A phenylalanine in a surface loop is the landmark of this site on bacterial flavodoxin, a small electron-transfer protein. Its ring lies among loops rich in isoleucine and small polar residues, next to a helix carrying charged side chains. The binder is a nanobody of 116 residues, numbered straight along its chain rather than by an antibody scheme. All structures and binding outcomes here are computed, and none has been checked by experiment.

Flavodoxin sequence: MKNIAIFYASSTGNTKAIAEQLSKNLDGIKEYNIKLTGCEYMRDYENLILGISTWEDGKMQEDWEKSWEEFSRIDFKNKKVAIFGLGNQKKYKNNFLDAMGKLYKQLIKANAQVIGFTSTIGYEFEKSEAVIENSFVGLALDLENKEDNLKKIEEWTTILKREFK

Starting nanobody: EVQLVESGGGLVQAGGSLRLSCAASGSISRFQLMGWYRQAPGKQRVVVASITGVGTKQYSNSVKGRFTISRDNAKNTVYLQMNSLKPEDTAVYYCWLITYNPKYYWGQGTQVTVSS

Folding the sequences together gives this model.
Amino acid sequence: MKNIAIFYASSTGNTKAIAEQLSKNLDGIKEYNIKLTGCEYMRDYENLILGISTWEDGKMQEDWEKSWEEFSRIDFKNKKVAIFGLGNQKKYKNNFLDAMGKLYKQLIKANAQVIGFTSTIGYEFEKSEAVIENSFVGLALDLENKEDNLKKIEEWTTILKREFK
Amino acid sequence: EVQLVESGGGLVQAGGSLRLSCAASGSISRFQLMGWYRQAPGKQRVVVASITGVGTKQYSNSVKGRFTISRDNAKNTVYLQMNSLKPEDTAVYYCWLITYNPKYYWGQGTQVTVSS
């Protein structure tokens, strides 16, 4: 398997559980909780998965916010990056996954090759900063649909195994 | 630069079929995601079908079972087979894709009109 790692932050454990499932599906790749390690280890990997939850009216998860300046100093040139976001499309329908959108914008500014765009089909949100034109910039997961999330994770990792070469 | 050209639209009676084609001009090696959306007058666009680079297909509930998305990589063409058409399928249909840059491209659209 390629030089791949997952970087995430989690307040309630839901994002951590997703990272664990992704790691399992990708043959046990390394997981980093940025609250504990910061962002420095991101420089060591050619292929990265970044995970972030959106809180309230589009607020970024707090550990990501605390690490944002460190993250913003990383140059992602020649790196492939896939993003997953966790939110609640029913409760926060005008801000669904806005934090994933913010990650995407910084990654593009930092020269990353962002992969893993997914379809908006089957979602009922009204507005999202993680949507560009007709697609999500990453894997869009809904806190209140855990069984559907597992299916989406499986399909997404099949794509990532092919594209992380 | 990629250009997308849709074709195959037209007027059809309810219950009929149409096949839309979306040809990509220019050289692109791979797409990460592609699909079709439609927009009826005065309404917001709706993504109706998508296909991933590995061939996974998704359909909106309004078209599932009636529409089939497919692609021919040798021709750089995406198709939308539309069966059992209904008046509510009347819209301009646009194809779109995202490359691995990433970069987003879309076509000019093709009109589909379904009469009762």

That phenylalanine is F117, and the nanobody surrounds it with Q32 and L33 from CDR1 and I98 and P102 from CDR3. CDR2 faces the target's S119 and the helix from E155 to E163, while the framework meets the target's E133 and N134. Each variant is made from the running best, initially this design, and compared with it. Substitutions always refer to the nanobody.

What happens with T56->I and P102->G? T56 in CDR2 only grazes the target's E155, while P102 rests against its I108 and F117. Predicted binding is essentially unchanged, so the starting design stays. I56 makes fuller contact with E155, and the glycine keeps only a faint hold on F117. The gain and loss may cancel, or both may be minor.

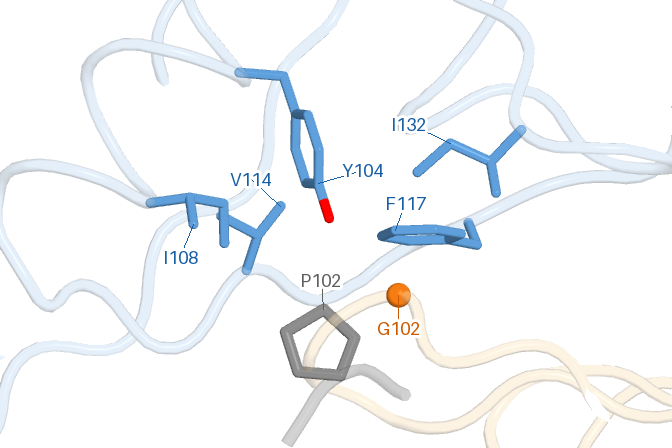
P102->G near the target's I108 and F117, with the old side chain in gray, the new one in orange and target residues in blue. Each close-up shows one of several predicted models, with close polar atoms joined by dashes; the description keeps to bonds found in a majority of the models.

How does the design respond to L33->F, Q58->F and Y100->N? L33 lies against the target's F117 and T118, and Q58 in CDR2 hardly reaches S119, I121 and E155. Y100 in CDR3 contacts I115, hydrogen-bonds to E163 and makes a backbone hydrogen bond to Q113. This variant underperforms badly in silico. F58 settles against S119 and I121, but F33 leaves F117, N100 keeps only the backbone bond, and the nanobody's R30 loses its salt bridge to E163. Thinner coverage of F117 and I115 could be responsible, though the three changes cannot be separated.

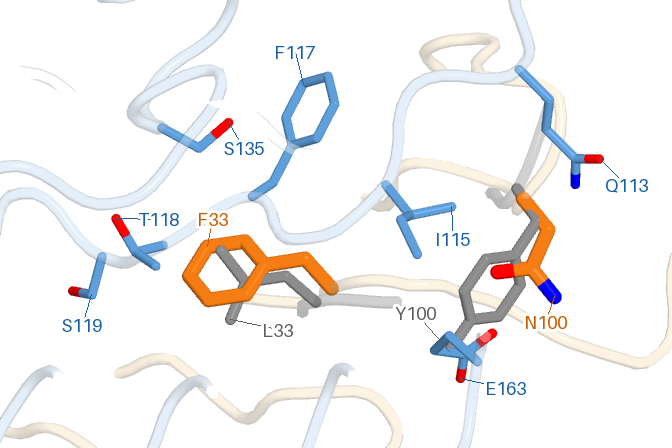
L33->F and Y100->N with the target's Q113, I115, F117, T118 and E163.

What about L33->M with Y104->R? L33 again starts on F117 and T118, and the nanobody's Y104, in CDR3, lies along the target's E133 and N134, hydrogen-bonding to the latter. The result is expected to be a much weaker binder. M33 trades F117 for S119. R104 reaches F117, I132 and E133 and hydrogen-bonds to the target's own Y104, but the salt bridge from framework R45 to E133 disappears. A charged side chain may fit poorly between such hydrophobic neighbours.

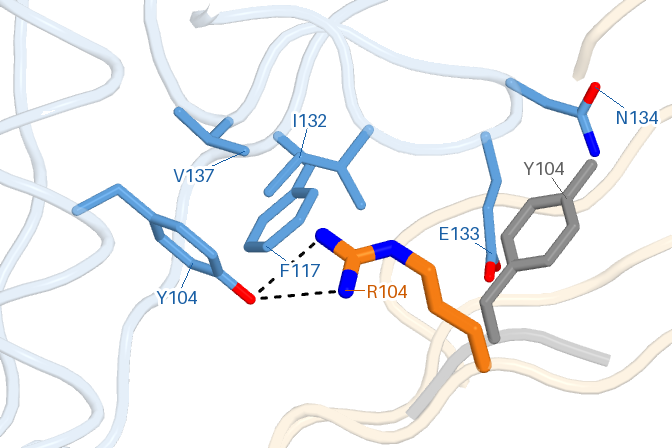
Y104->R among the target's Y104, F117, I132, E133 and N134.

Where do Q32->L and P102->Y lead? Q32 touches F117 and hydrogen-bonds to the target backbone at V114, G116 and F117, while P102 sits by I108 and F117. Predicted binding is sharply reduced. The modelled placement is too uncertain for new contacts to be read. Leucine cannot make the side-chain hydrogen bonds of glutamine, and tyrosine needs far more room than proline, so either might unseat the nanobody.

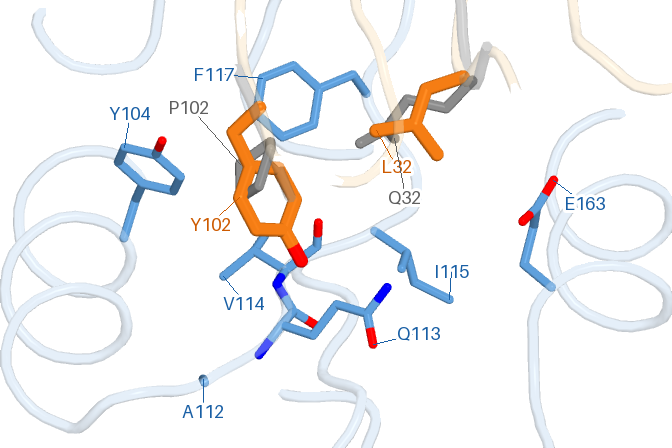
Q32->L and P102->Y near the target's V114, I115 and F117.

How do G53->W, Y59->F and P102->L fare together? In CDR2, G53 makes a backbone hydrogen bond to the target's R162 and Y59 brushes I121; P102 contacts I108 and F117. They make a far poorer predicted binder. W53 loses the R162 bond and scarcely meets E163, and F59 stays peripheral. L102 adds a contact with V114, but the nanobody's Y100 loses its backbone bond to Q113. The larger side chains may be pushing their loops out of position.

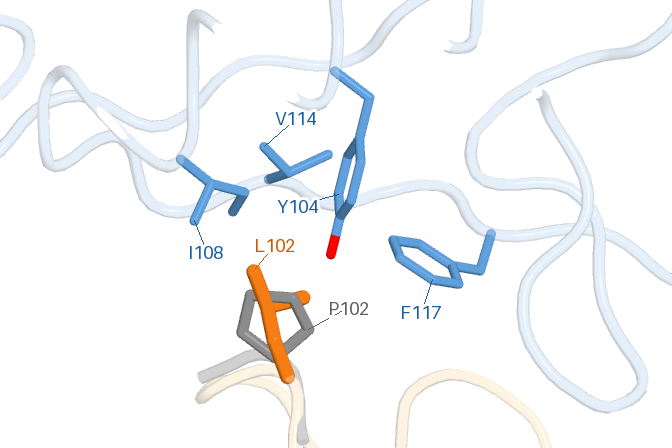
P102->L beside the target's Y104, I108, V114 and F117.

What comes of V54->I, Q58->A and Y100->L? V54 in CDR2 leans on the target's I159 and R162, Q58 is only loosely engaged, and Y100 contacts Q113, I115 and E163. The variant outperforms the starting design in silico and becomes the running best. I54 lies against T158 and I159, A58 meets I121, and L100 keeps the Q113 backbone bond while still touching E163. Framework W106 also reaches E133. A snugger nonpolar fit is a plausible reason, though no single substitution can claim it, and the tyrosine's hydrogen bond to E163 looks dispensable.

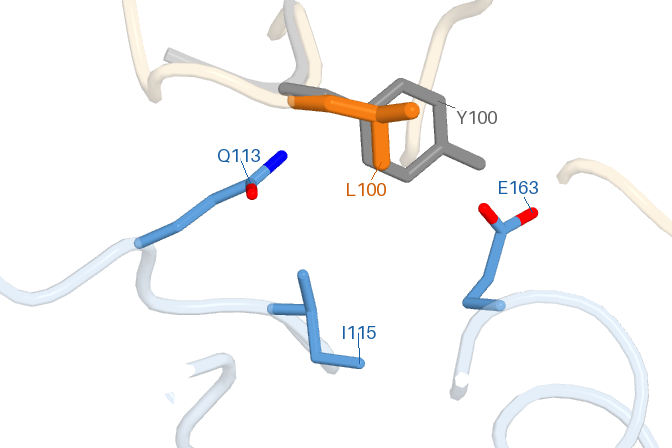
Y100->L with the target's Q113, I115 and E163.

What if I54->V, a reversion, is paired with Y104->R? I54 contacts the target's T158 and I159. In this model the nanobody's Y104 covers F117, I132 and E133, with hydrogen bonds to S135 and the I132 backbone. Predicted binding is reduced. V54 touches the same residues as the isoleucine, whereas R104 gives up E133 and both of those bonds, bonding instead to the target's Y104. The salt bridge from the nanobody's R45 to E133 vanishes again, which makes the arginine the likelier cause.

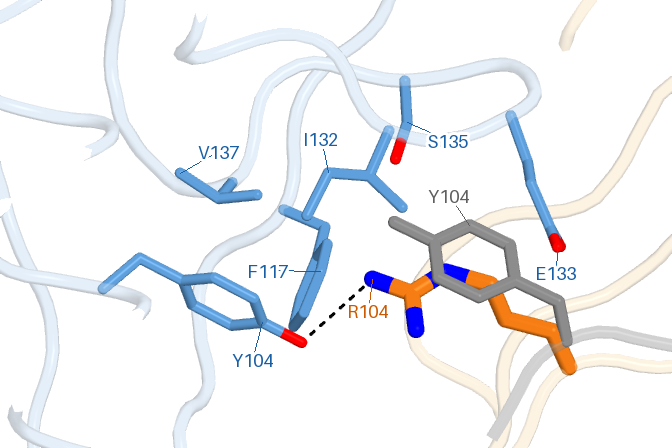
Y104->R near the target's Y104, F117, I132, E133 and S135.

How does the interface take T56->Y and W96->N? T56 skims the target's E155, and W96 in CDR3 lies against N134. The variant performs about the same in silico and is not kept. Y56 spreads across E155, T158 and I159, while N96 makes only a faint contact with S135. Framework Y37 gains hydrogen bonds to N134 and S135, but the nanobody loses its R45 salt bridge and the bond from S50 to S119. These shifts seem to balance out.

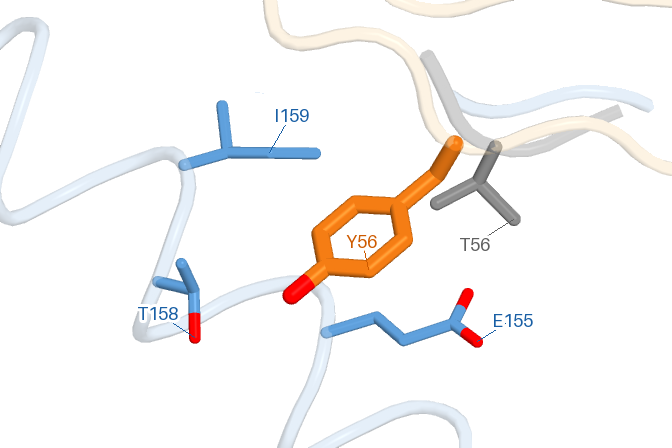
T56->Y with the target's E155, T158 and I159.

What is the effect of Q32->Y and G53->W? Q32 holds the target backbone at V114, G116 and F117 and touches I115 and F117, while G53 bonds through its backbone to R162. The pair is expected to bind much more weakly. Y32 retains only the hydrogen bond to F117, W53 leans on R162 without bonding to it, and the nanobody's L100 loses its bond to Q113. Bulk apparently makes a poor replacement for these backbone interactions.

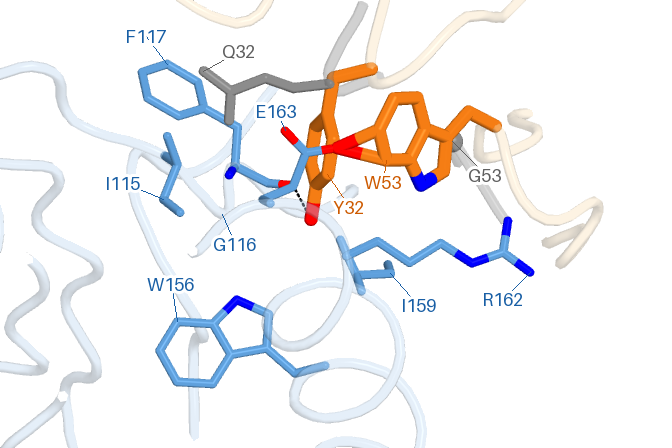
Q32->Y and G53->W around the target's G116, F117, R162 and E163.

And G53->S with A58->Y? G53 has its backbone bond to the target's R162, and A58 touches only I121. This is a better predicted binder, and it takes over as the running best. S53 sits lightly near I159, R162 and E163. Y58 covers S119 and I121 and hydrogen-bonds to E155, something the earlier phenylalanine could not do. That mix of ring and hydroxyl is the more visible gain, although the serine may contribute.

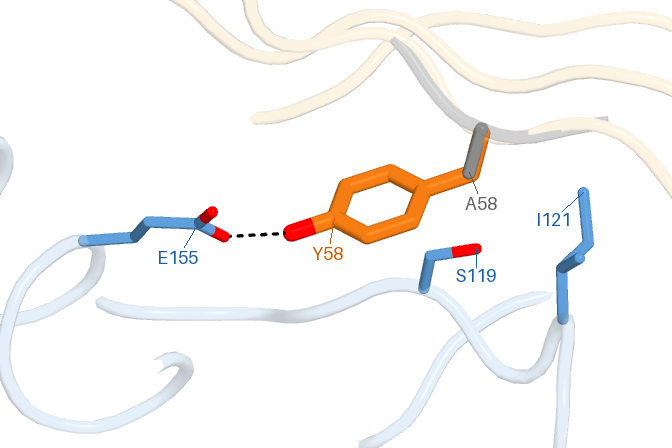
A58->Y with the target's S119, I121 and E155.

What do Y59->R and I98->F do? Y59 is at the rim, just within reach of the target's I121, and I98 presses on F117. In silico, the variant falls far short of the running best. It yields no reliable docked arrangement, so the cause is uncertain. Because position 98 is central, crowding against F117 is a reasonable guess, but the new charge at 59 cannot be excluded.

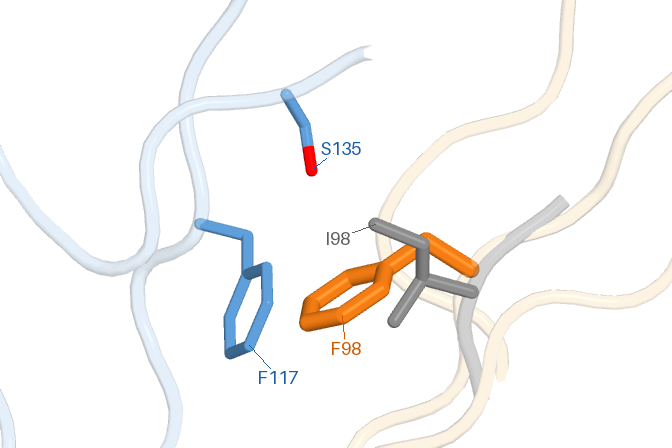
I98->F, with the variant laid onto the earlier design's pose, beside the target's F117 and S135.

How about S53->V and P102->F? S53 lightly touches the target's I159, R162 and E163, and P102 contacts I108 and F117. Predicted binding drops steeply. V53 makes closer contact with I159 and R162, while F102 keeps F117 but loses I108. Both positions may be short of space, and removing proline could also alter the turn of CDR3.

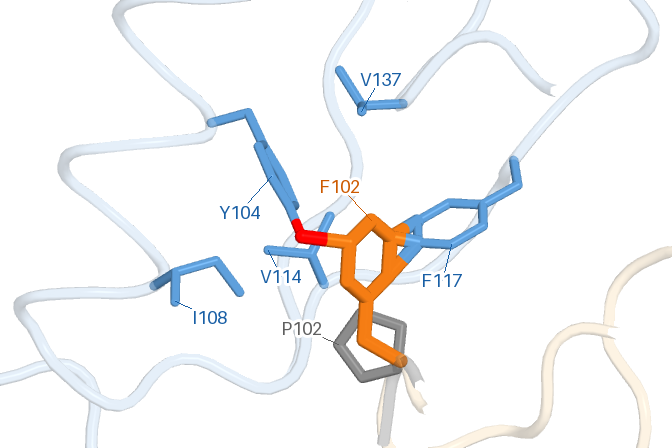
P102->F near the target's Y104, I108, V114 and F117.

What follows from I98->V and Y104->F? I98 contacts the target's F117, and the nanobody's Y104 is now modelled along E133 and N134, hydrogen-bonded to N134. The variant is expected to be a stronger binder and becomes the running best. V98 still meets F117, and F104 lies against F117, I132 and E133. Trimming a methyl and a hydroxyl may let the ring settle onto this hydrophobic patch, though neither change was tried alone.

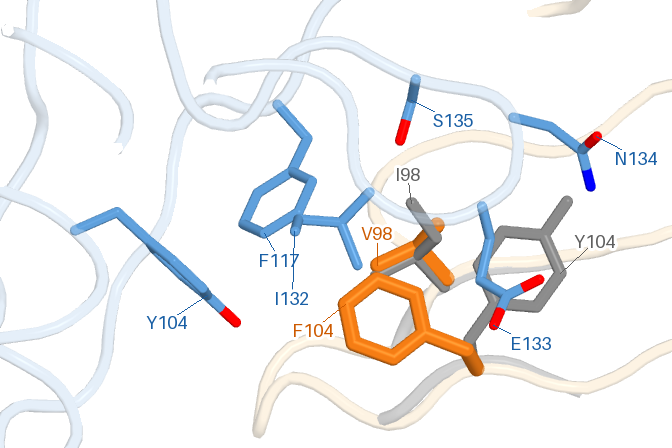
I98->V and Y104->F with the target's F117, I132, E133 and N134.

Where do S50->I and T56->R leave the design? Both sit in CDR2, with S50 hydrogen-bonded to the target's S119 and T56 now bonded to E155. The variant underperforms in silico. I50 contacts S119 and I121 without the hydrogen bond, and R56 forms a salt bridge with E155. Meanwhile the nanobody's R45, V47 and W96 all lose contacts with N134. The new salt bridge, probably exposed to water, seems not to repay those losses.

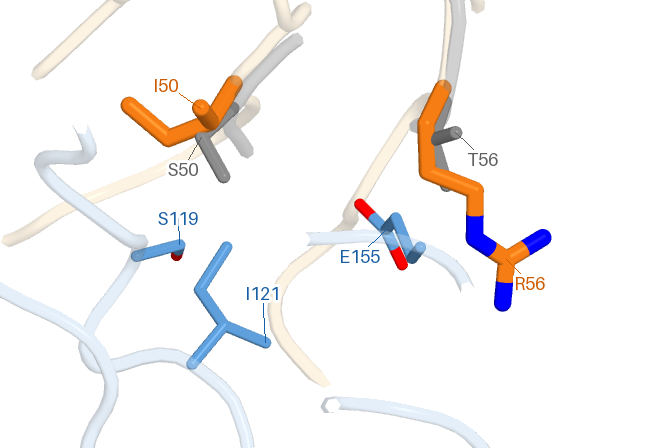
S50->I and T56->R with the target's S119, I121 and E155.

What results from Q32->F, L33->I and L100->T? Q32 makes its backbone-directed bonds to the target's V114, G116 and F117, L33 touches T118, and L100 bonds through its backbone to Q113. The outcome is a poorer predicted binder. F32 spreads widely, from I115 and F117 to I159 and E163, while I33 adds F117 and T100 adds E163. Yet the glutamine's hydrogen bonds are gone, and as with leucine and tyrosine at 32, their loss may be what matters.

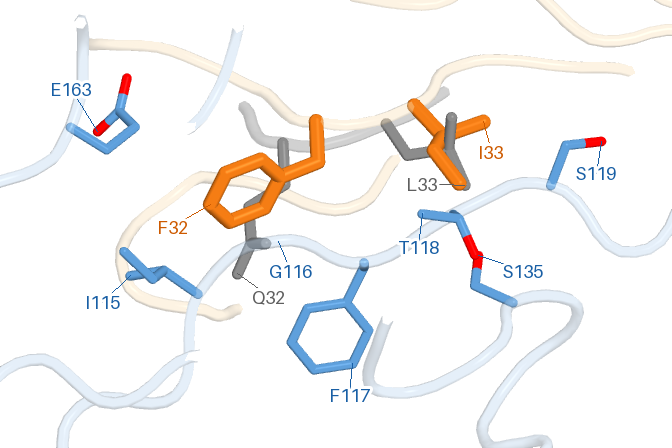
Q32->F and L33->I near the target's I115, G116, F117 and T118.

The best design overall carries G53->S, V54->I, Q58->Y, I98->V, Y100->L and Y104->F. It is expected to be a far stronger binder than the start, and its interface is modelled with confidence.

Final nanobody: EVQLVESGGGLVQAGGSLRLSCAASGSISRFQLMGWYRQAPGKQRVVVASITSIGTKYYSNSVKGRFTISRDNAKNTVYLQMNSLKPEDTAVYYCWLVTLNPKFYWGQGTQVTVSS

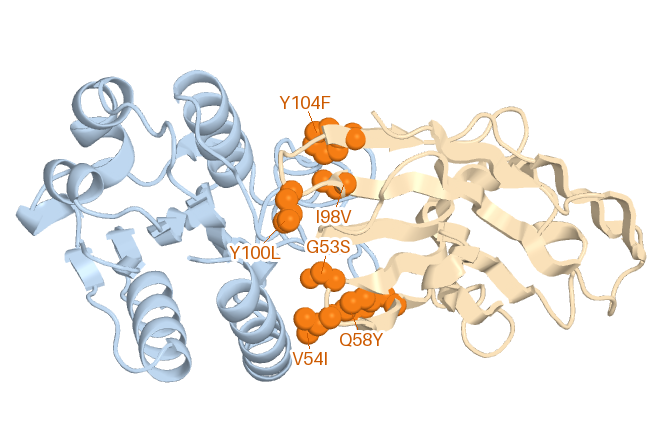
The final complex, with the target in pale blue, the nanobody in pale orange and side chains that differ from the start as orange spheres.

So what does this target want? The predictions favor a close-fitting nonpolar collar around its F117, made of the nanobody's V98, P102 and F104, with Q32 bonding to the backbone of the same target loop. Leucines suit nanobody positions 33 and 100, beside the target's T118 and Q113. In CDR2 they favor serine at 50 for the target's S119, a small residue at 53 by R162, isoleucine at 54 against T158 and I159, and tyrosine at 58 spanning I121 and E155. Position 56 appears more tolerant, while framework Y37, R45, V47 and W106 hold the target's E133 and N134.

The predictions argue against replacing the nanobody's Q32 or L33, adding bulk at 53, 98 or 102, and placing arginine at 104. Because substitutions were always tried in groups, each of these preferences is an inference.